User: The target is an SRPBCC family protein from a Candidatus Woesearchaeota archaeon.

Target sequence: MGIITQQINLDAGIEKVWSFITHPDNFPKYVYGYSGGGAISSHKTGLGATYEWYGKIGPLKLKSVEEVVAWEKHKRVAYRGKLFGIAFNSSMDVKKMRKNQTQLRVSIQYSIPWLLGGKITDTLLIQKIVQSYVSHSLDQLRIIISHDSRSQ

Starting minibinder: NSDDELYDLKIFMYFEVEDPDRLTRFADKPGLTKEHIISKIKEVIPEVESVELLGVEELADDIFIADAKVKFKDGKVKEMVFFLSLKPKKQ

Co-folded model of the target and the binder:
């Protein structure tokens, strides 16, 4: 079992940050490794919203289905999903710091897979990959939010 | 392998794949040569006879994924991915 938690501050108000990070049309803009997908439920946000997404890690093609299992508007959204049958849980928590500054905390909890025809000898290096993908996503998000606040 | 004297190259995860997205790129890093990667594959899987390395991509700082066709001593050929870490050795 692996657990990743990272935190950043974003130069925008909590309502803007929340609406941007939770809407699936924005996932391709900031989620690192995302190559396609969308909502497969009738509603695109809120409790029970379900997304299908495709991703890539080098030559590996990834497909996942995620469901929103907790939704506290302008506070927290949590997801449960599977990737190659591997369960994961993730959350995004937002907190107002100042008028135009929002703290975002991302947490991902994932199972270490039992690999067909393979072996795993260092789970800390797997965790480093996950940390890098999350870090790149948060960096991209910070860039987008900063540009949005200056001009459209 | 002279790269092994200067760099720690470690395979920390590998498995068989079906229908991978073909890589056409080989990441260019000191110590990340085909010969070094192949030698480490043979080290961790003694049943390997030969390796056709198809591509190498960087995933994170000092972490790479290699795509390869692997021929085993029993004659079987499998396509596999190998996750690698690469660091220079300290003197």
């Amino acid at each position: 079992m692996g657990i990743i938690t990272q935190q950043i501050n974003l130069d925008a108000g909590i309502e803007k940050v929340w609406s941007f990070i939770t809407h699936p049309d924005n996932f391709p803009k900031y989620v690192y490794g995302y190559s396609g997908g969308g909502a497969i439920s009738s509603h695109k946000t809120g409790l029970g919203a379900t997304y299908e997404w495709y991703g890539k890690i080098g030559p590996l093609k990834l497909k996942s289905v995620e469901e929103v299992v907790a939704w506290e508007k302008h506070k927290r959204v949590a997801y449960r999903g599977k990737l190659f049958g591997i369960a994961f849980n993730s959350s995004m928590d937002v907190k107002k710091m100042r008028k135009n500054q929002t703290q975002l905390r991302v947490s991902i909890q994932y199972s270490i897979p039992w690999l067909l025809g393979g072996k795993i000898t260092d789970t800390l290096l797997i965790q480093k990959i996950v940390q890098s993908y999350v870090s790149h996503s948060l960096d991209q998000l910070r860039i987008i939010i900063s540009h949005d606040s200056r001009s459209q | 392998n002279s790269d092994d004297e200067l760099y720690d190259l470690k395979i920390f995860m590998y498995f068989e794949v079906e229908d991978p997205d073909r890589l056409t790129r080989f990441a260019d890093k000191p110590g990340l040569t085909k010969e070094h990667i192949i030698s480490k594959i043979k080290e961790v899987i003694p049943e390997v006879e030969s390796v056709e390395l198809l591509g190498v991509e960087e995933l994170a700082d000092d972490i790479f994924i290699a795509d390869a066709k692997v021929k085993f001593k029993d004659g079987k050929v499998k396509e596999m991915v190998f996750f690698l870490s690469l660091k220079p050795k300290k003197q």

Expert: Every structure and outcome here is a computed prediction, with nothing measured in a lab.

User: What happens in the first trial, with glutamate in place of the binder's Val44, leucine in place of Ala60 and glutamine in place of Asp67?

Expert: Together they are predicted to improve binding, and this design becomes the current lead. Val44 has no stable target contact, whereas Glu44 forms a salt bridge with target Lys119. Ala60 only grazes the target's helix, but leucine reaches its Lys128, Ile129 and Ser132. Gln67 rests on target Pro59 as aspartate does, and binder Ser85 eases away from target Leu125. The new charge pair and fuller packing are both plausible contributors.

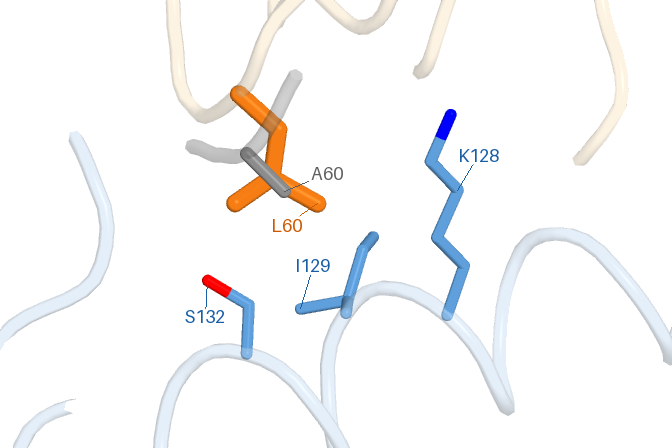
Leucine (orange) in place of binder Ala60 (gray), with target Lys128, Ile129 and Ser132 (blue). Only one of the repeated predictions is pictured each time, with dashes for its possible hydrogen bonds; the text follows the consensus of the predictions, so the two can differ.

User: What about tyrosine in place of Met13 and threonine in place of Ser85?

Expert: This pair is predicted to impair binding, so it is dropped. Met13 lies among the target's hydrophobic Leu115, Ile120 and Ile126. Tyrosine keeps both isoleucines, reaches target Lys119 and hydrogen-bonds to the backbone of target Pro113, but loses Leu115. Binder Tyr14 also loses target Gly118, while Thr85 settles against target Leu125. Flexible methionine may fit this patch better than a rigid ring, though the trial does not separate the changes.

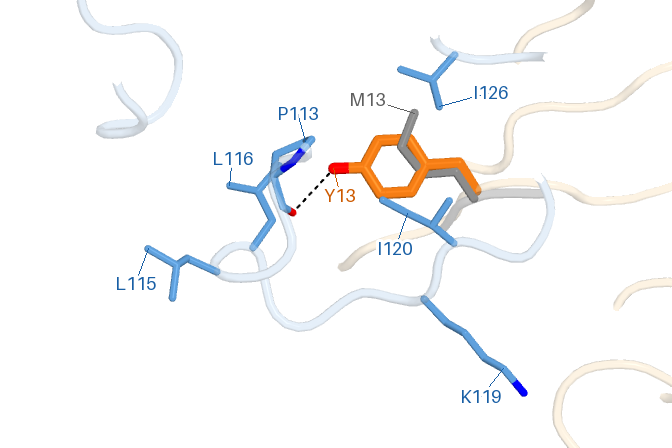
Tyrosine in place of binder Met13, with target Pro113, Leu115, Lys119, Ile120 and Ile126.

User: And aspartate in place of Met13, glutamine in place of Asp21 and leucine in place of Ser85?

Expert: They are predicted to impair binding severely, and the current lead stays. The variant cannot be placed reliably on the target, so only the old contacts offer clues. Aspartate would bring a charge into Met13's hydrophobic surroundings, and neutral glutamine cannot keep Asp21's salt bridge with target Lys56. Ser85 has only a faint contact with target Leu125 to lose.

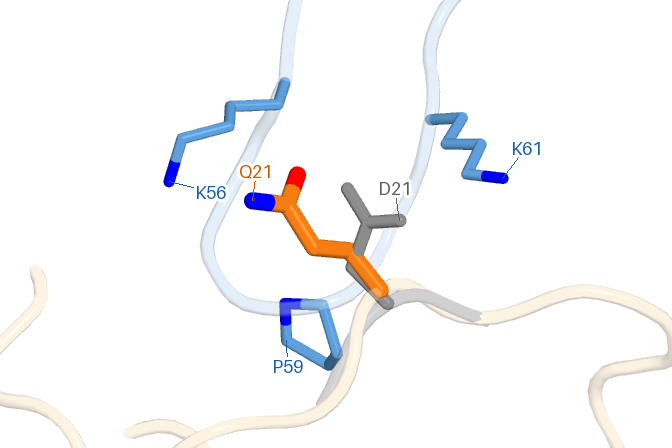
Glutamine in place of binder Asp21, with target Lys56, Pro59 and Lys61.

User: How do isoleucine in place of Gln67 and arginine in place of Phe83 fare?

Expert: Predicted binding is greatly impaired, and neither is kept. In the current lead, Gln67 touches target Pro59, and Phe83 sits against target Leu60 and Ile129. No dependable complex emerges for the variant. Burying arginine's charge between hydrophobic side chains is a likely cost, but the isoleucine could also contribute.

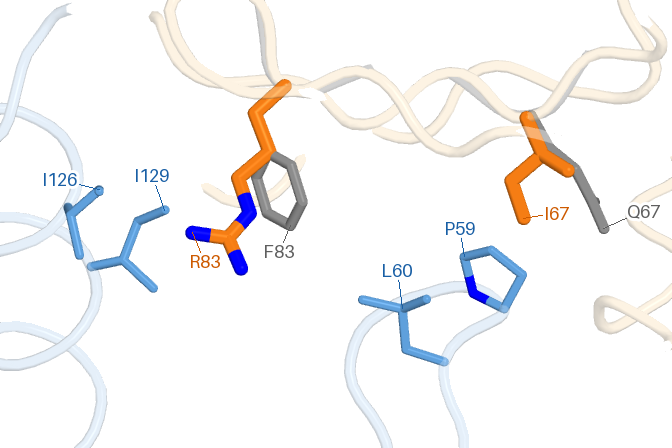
Arginine in place of binder Phe83 and isoleucine in place of Gln67, overlaid on the earlier design's pose, with target Pro59, Leu60, Ile126 and Ile129.

User: What comes of tyrosine in place of Phe12 and serine in place of Glu16?

Expert: These are predicted to impair binding and are set aside. Phe12 nestles against Leu125, Ile126 and Ile129 on the target's helix. Tyrosine adds a backbone hydrogen bond with target Asp122 but loses both isoleucines, perhaps because its hydroxyl suits that oily surface poorly. Ser16 only skims target Leu116 and Gly117, giving up Glu16's backbone bond to the former. The salt bridge from binder Lys10 to target Asp122 also disappears.

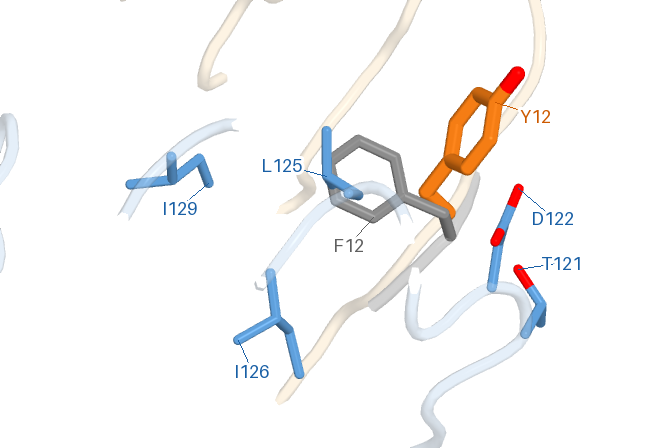
Tyrosine in place of binder Phe12, with target Thr121, Asp122, Leu125, Ile126 and Ile129.

User: And aspartate in place of Phe12, with proline in place of Phe83?

Expert: The combination is predicted to impair binding sharply, leaving the current lead as it is. Its bound arrangement is uncertain, but it removes rings that together cover target Leu60, Leu125, Ile126 and Ile129. Aspartate is a poor match for those residues, and proline, lacking a backbone NH, may disturb the binder's own strand.

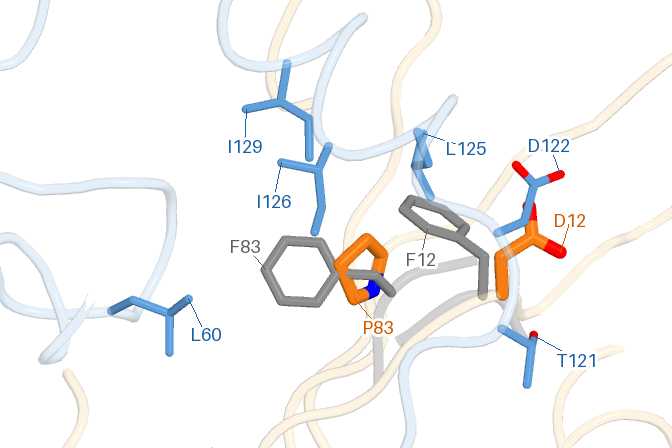
Aspartate in place of binder Phe12 and proline in place of Phe83, with target Leu60, Leu125, Ile126 and Ile129.

User: What about glutamate in place of Asp3 and glycine in place of Met13?

Expert: The changes are predicted to impair binding and are not carried forward. Binder position 3 makes no lasting target contact with either residue. Glycine has no side chain to replace methionine's packing against target Leu115, Ile120 and Ile126. That loss is the likelier cause, even though binder Phe12 gains a backbone bond with target Asp122.

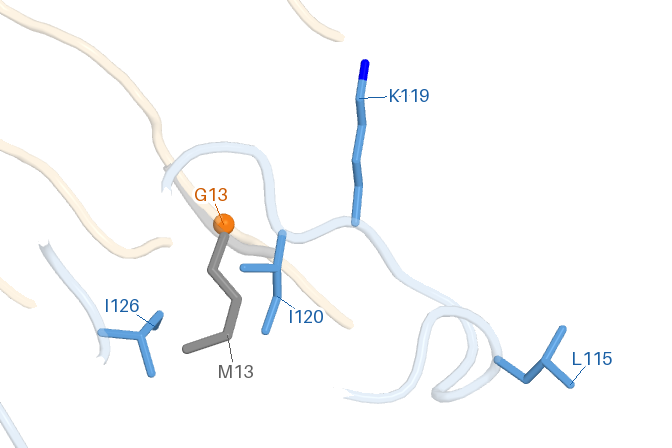
Glycine in place of binder Met13, with target Leu115, Lys119, Ile120 and Ile126.

User: What happens with arginine in place of His36 and tryptophan in place of Ile63?

Expert: This pair is predicted to improve binding, and both join the current lead. Neither residue at position 36 steadily touches the target. Trp63 keeps isoleucine's contacts with target Lys128 and Ile129 and trades Leu125 for Ser132. Nearby, the binder's Leu60 gains target Tyr32, Tyr133 and His136, while it and binder Phe83 lose target Ile129. The larger ring may steer that leucine toward the aromatic patch, although a role for Arg36 cannot be excluded.

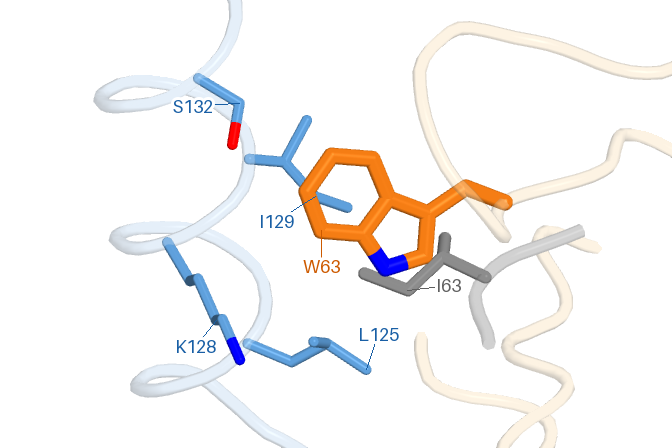
Tryptophan in place of binder Ile63, with target Leu125, Lys128, Ile129 and Ser132.

User: How about tyrosine in place of Asp19, phenylalanine in place of Pro20 and leucine in place of Glu44?

Expert: They are predicted to impair binding heavily, so the current lead holds. There is no trustworthy placement to inspect. However, the new residues cannot form the salt bridges from Asp19 to target Lys61 and from Glu44 to target Lys119. Replacing Pro20, which leans on target Pro59, may also loosen the binder's loop.

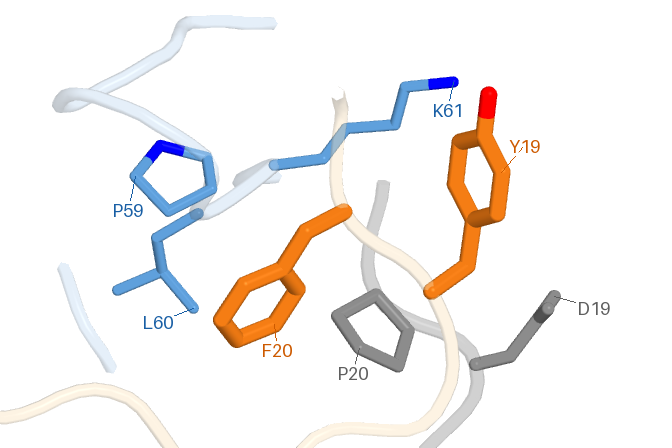
Phenylalanine in place of binder Pro20 and tyrosine in place of Asp19, with target Pro59, Leu60 and Lys61.

User: And aspartate in place of Phe15, with lysine in place of Asp21?

Expert: A large impairment of binding is predicted, and both are discarded. The new contacts cannot be read with confidence. Phe15 sits against the target's Leu60, Phe84 and Leu115, an unwelcoming setting for a carboxylate. Asp21 lies beside target Lys56 and Lys61, where another lysine would probably turn attraction into repulsion.

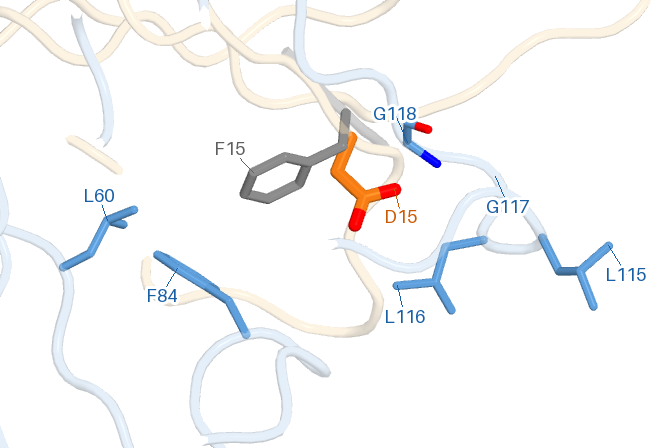
Aspartate in place of binder Phe15, with target Leu60, Phe84 and Leu115.

User: What of asparagine in place of Asp19, alanine in place of the binder's Leu60 and isoleucine in place of Trp63?

Expert: Binding is predicted to stay about the same, and the current lead is retained. Asn19 keeps the backbone hydrogen bond to target Lys61 without the salt bridge. Ala60 gives up the aromatic patch, while Ile63 regains target Leu125. Binder Asp61 recovers a backbone bond to target Lys128, and binder Phe83 trades target Ile57 for Ile129. These gains may offset the losses. The charge at 19 and the bulk at 60 and 63 appear dispensable in this combination.

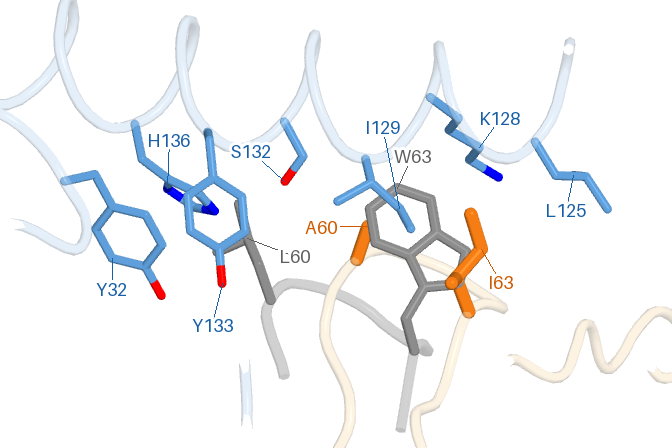
Isoleucine in place of binder Trp63 and alanine in place of binder Leu60, with target Tyr32, Leu125, Lys128, Ile129, Ser132, Tyr133 and His136.

User: How do leucine in place of Glu16, glutamate in place of Asp19 and glutamate in place of Ile65 fare?

Expert: They are predicted to impair binding greatly, and none is kept. How the variant would sit is unclear. In the current lead, Glu16 bonds through its backbone to target Leu116, Asp19 pairs with target Lys61, and Ile65 covers target Pro59 and Leu60. Putting a charge against those last two nonpolar residues is a plausible cause, though the other changes may share the blame.

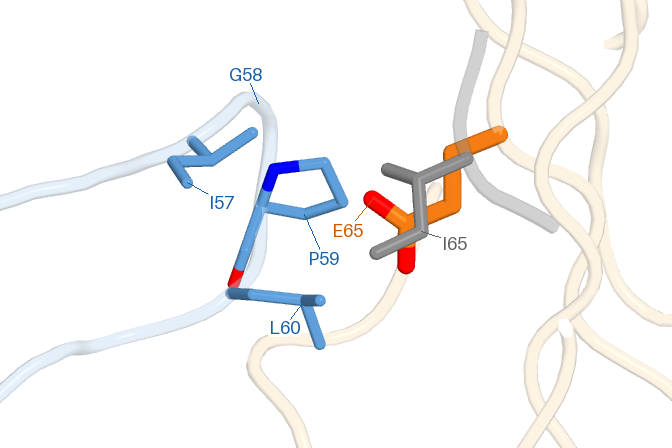
Glutamate in place of binder Ile65, with target Ile57, Gly58, Pro59 and Leu60.

User: What does methionine in place of Asp21 do alone?

Expert: It is predicted to impair binding strongly and is rejected. Methionine still touches target Lys56, Pro59 and Lys61 and keeps the backbone bond with Pro59, but the salt bridge to Lys56 is gone. Binder Glu57 pairs with that lysine instead, without rescuing the design. This isolated change suggests that a short, negatively charged side chain matters at precisely this spot.

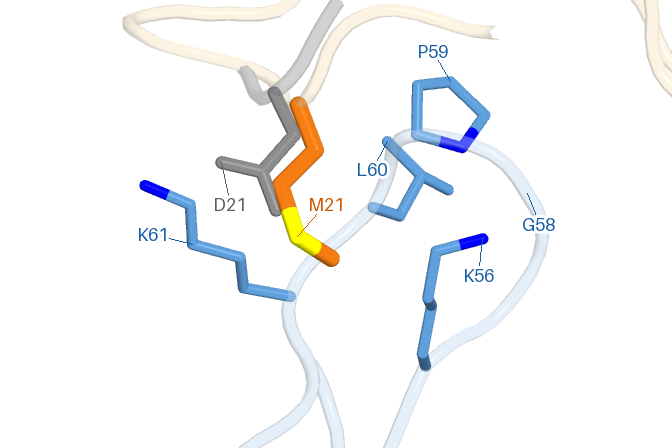
Methionine in place of binder Asp21, with target Lys56, Pro59 and Lys61.

User: And glycine in place of Asp62?

Expert: It is predicted to improve binding and enters the current lead. Neither residue at this loop position makes stable contact with the target, so the effect is probably indirect. Binder Leu59 gains a backbone hydrogen bond to target Tyr32, and binder Trp63 now hydrogen-bonds to target Ser132 instead of resting against it. Farther off, binder Lys10 reaches target Leu125, while binder Met13 loses target Ile126. Glycine's flexibility may let the flanking strands settle more favorably.

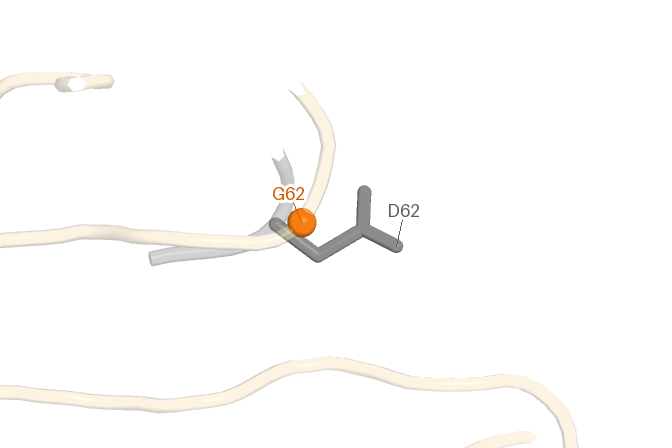
Glycine in place of binder Asp62, with no target residue near enough to be drawn.

User: What about alanine in place of Phe12, tryptophan in place of Tyr14 and alanine in place of Val81?

Expert: These are predicted to impair binding severely and are dropped. Ala12 keeps target Leu125 but loses Ile126, Ile129 and the backbone bond with Asp122. Trp14 preserves tyrosine's contacts and adds target Thr121, and Ala81 still touches target Leu60. Along the binder's first strand, Met13 and Phe15 lose target Leu115, and Glu16 loses its bond to target Leu116. Removing the Phe12 ring is the likeliest cause, though it is not tested alone.

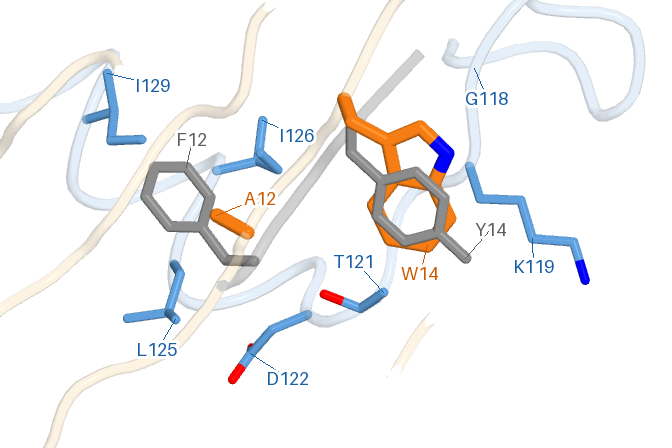
Alanine in place of binder Phe12 and tryptophan in place of Tyr14, with target Gly118, Lys119, Thr121, Leu125, Ile126 and Ile129.

User: Which design is best overall?

Expert: The current lead, carrying Arg36, Glu44, Leu60, Gly62, Trp63 and Gln67, is predicted to bind far better than the starting design, with a confidently modelled interface.

Final sequence: NSDDELYDLKIFMYFEVEDPDRLTRFADKPGLTKERIISKIKEEIPEVESVELLGVEELLDGWFIAQAKVKFKDGKVKEMVFFLSLKPKKQ

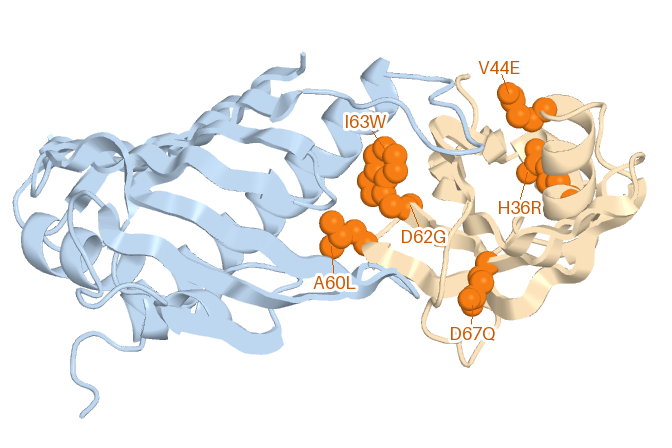
The final complex, with the target pale blue, the binder pale orange and side chains that differ from the start as orange spheres.

User: What does this target want from a binder?

Expert: The predictions favor a binder strand that makes backbone bonds with the target loop from Leu116 to Asp122, while binder Phe12, Met13 and Phe15, together with Ile65 and Phe83, cover the nearby hydrophobic surface. They also favor aspartate at binder position 21, facing target Lys56 and Lys61, and glycine at 62, the two preferences supported by single changes. Binder Glu44 beside target Lys119, and bulky residues at 60 and 63 along the target's helix, accompany predicted gains, but their individual worth is unresolved.

The predictions disfavor designs that put charges at the hydrophobic positions, shrink binder Phe12 or Met13, swap either for tyrosine, or remove the negative charge at 21.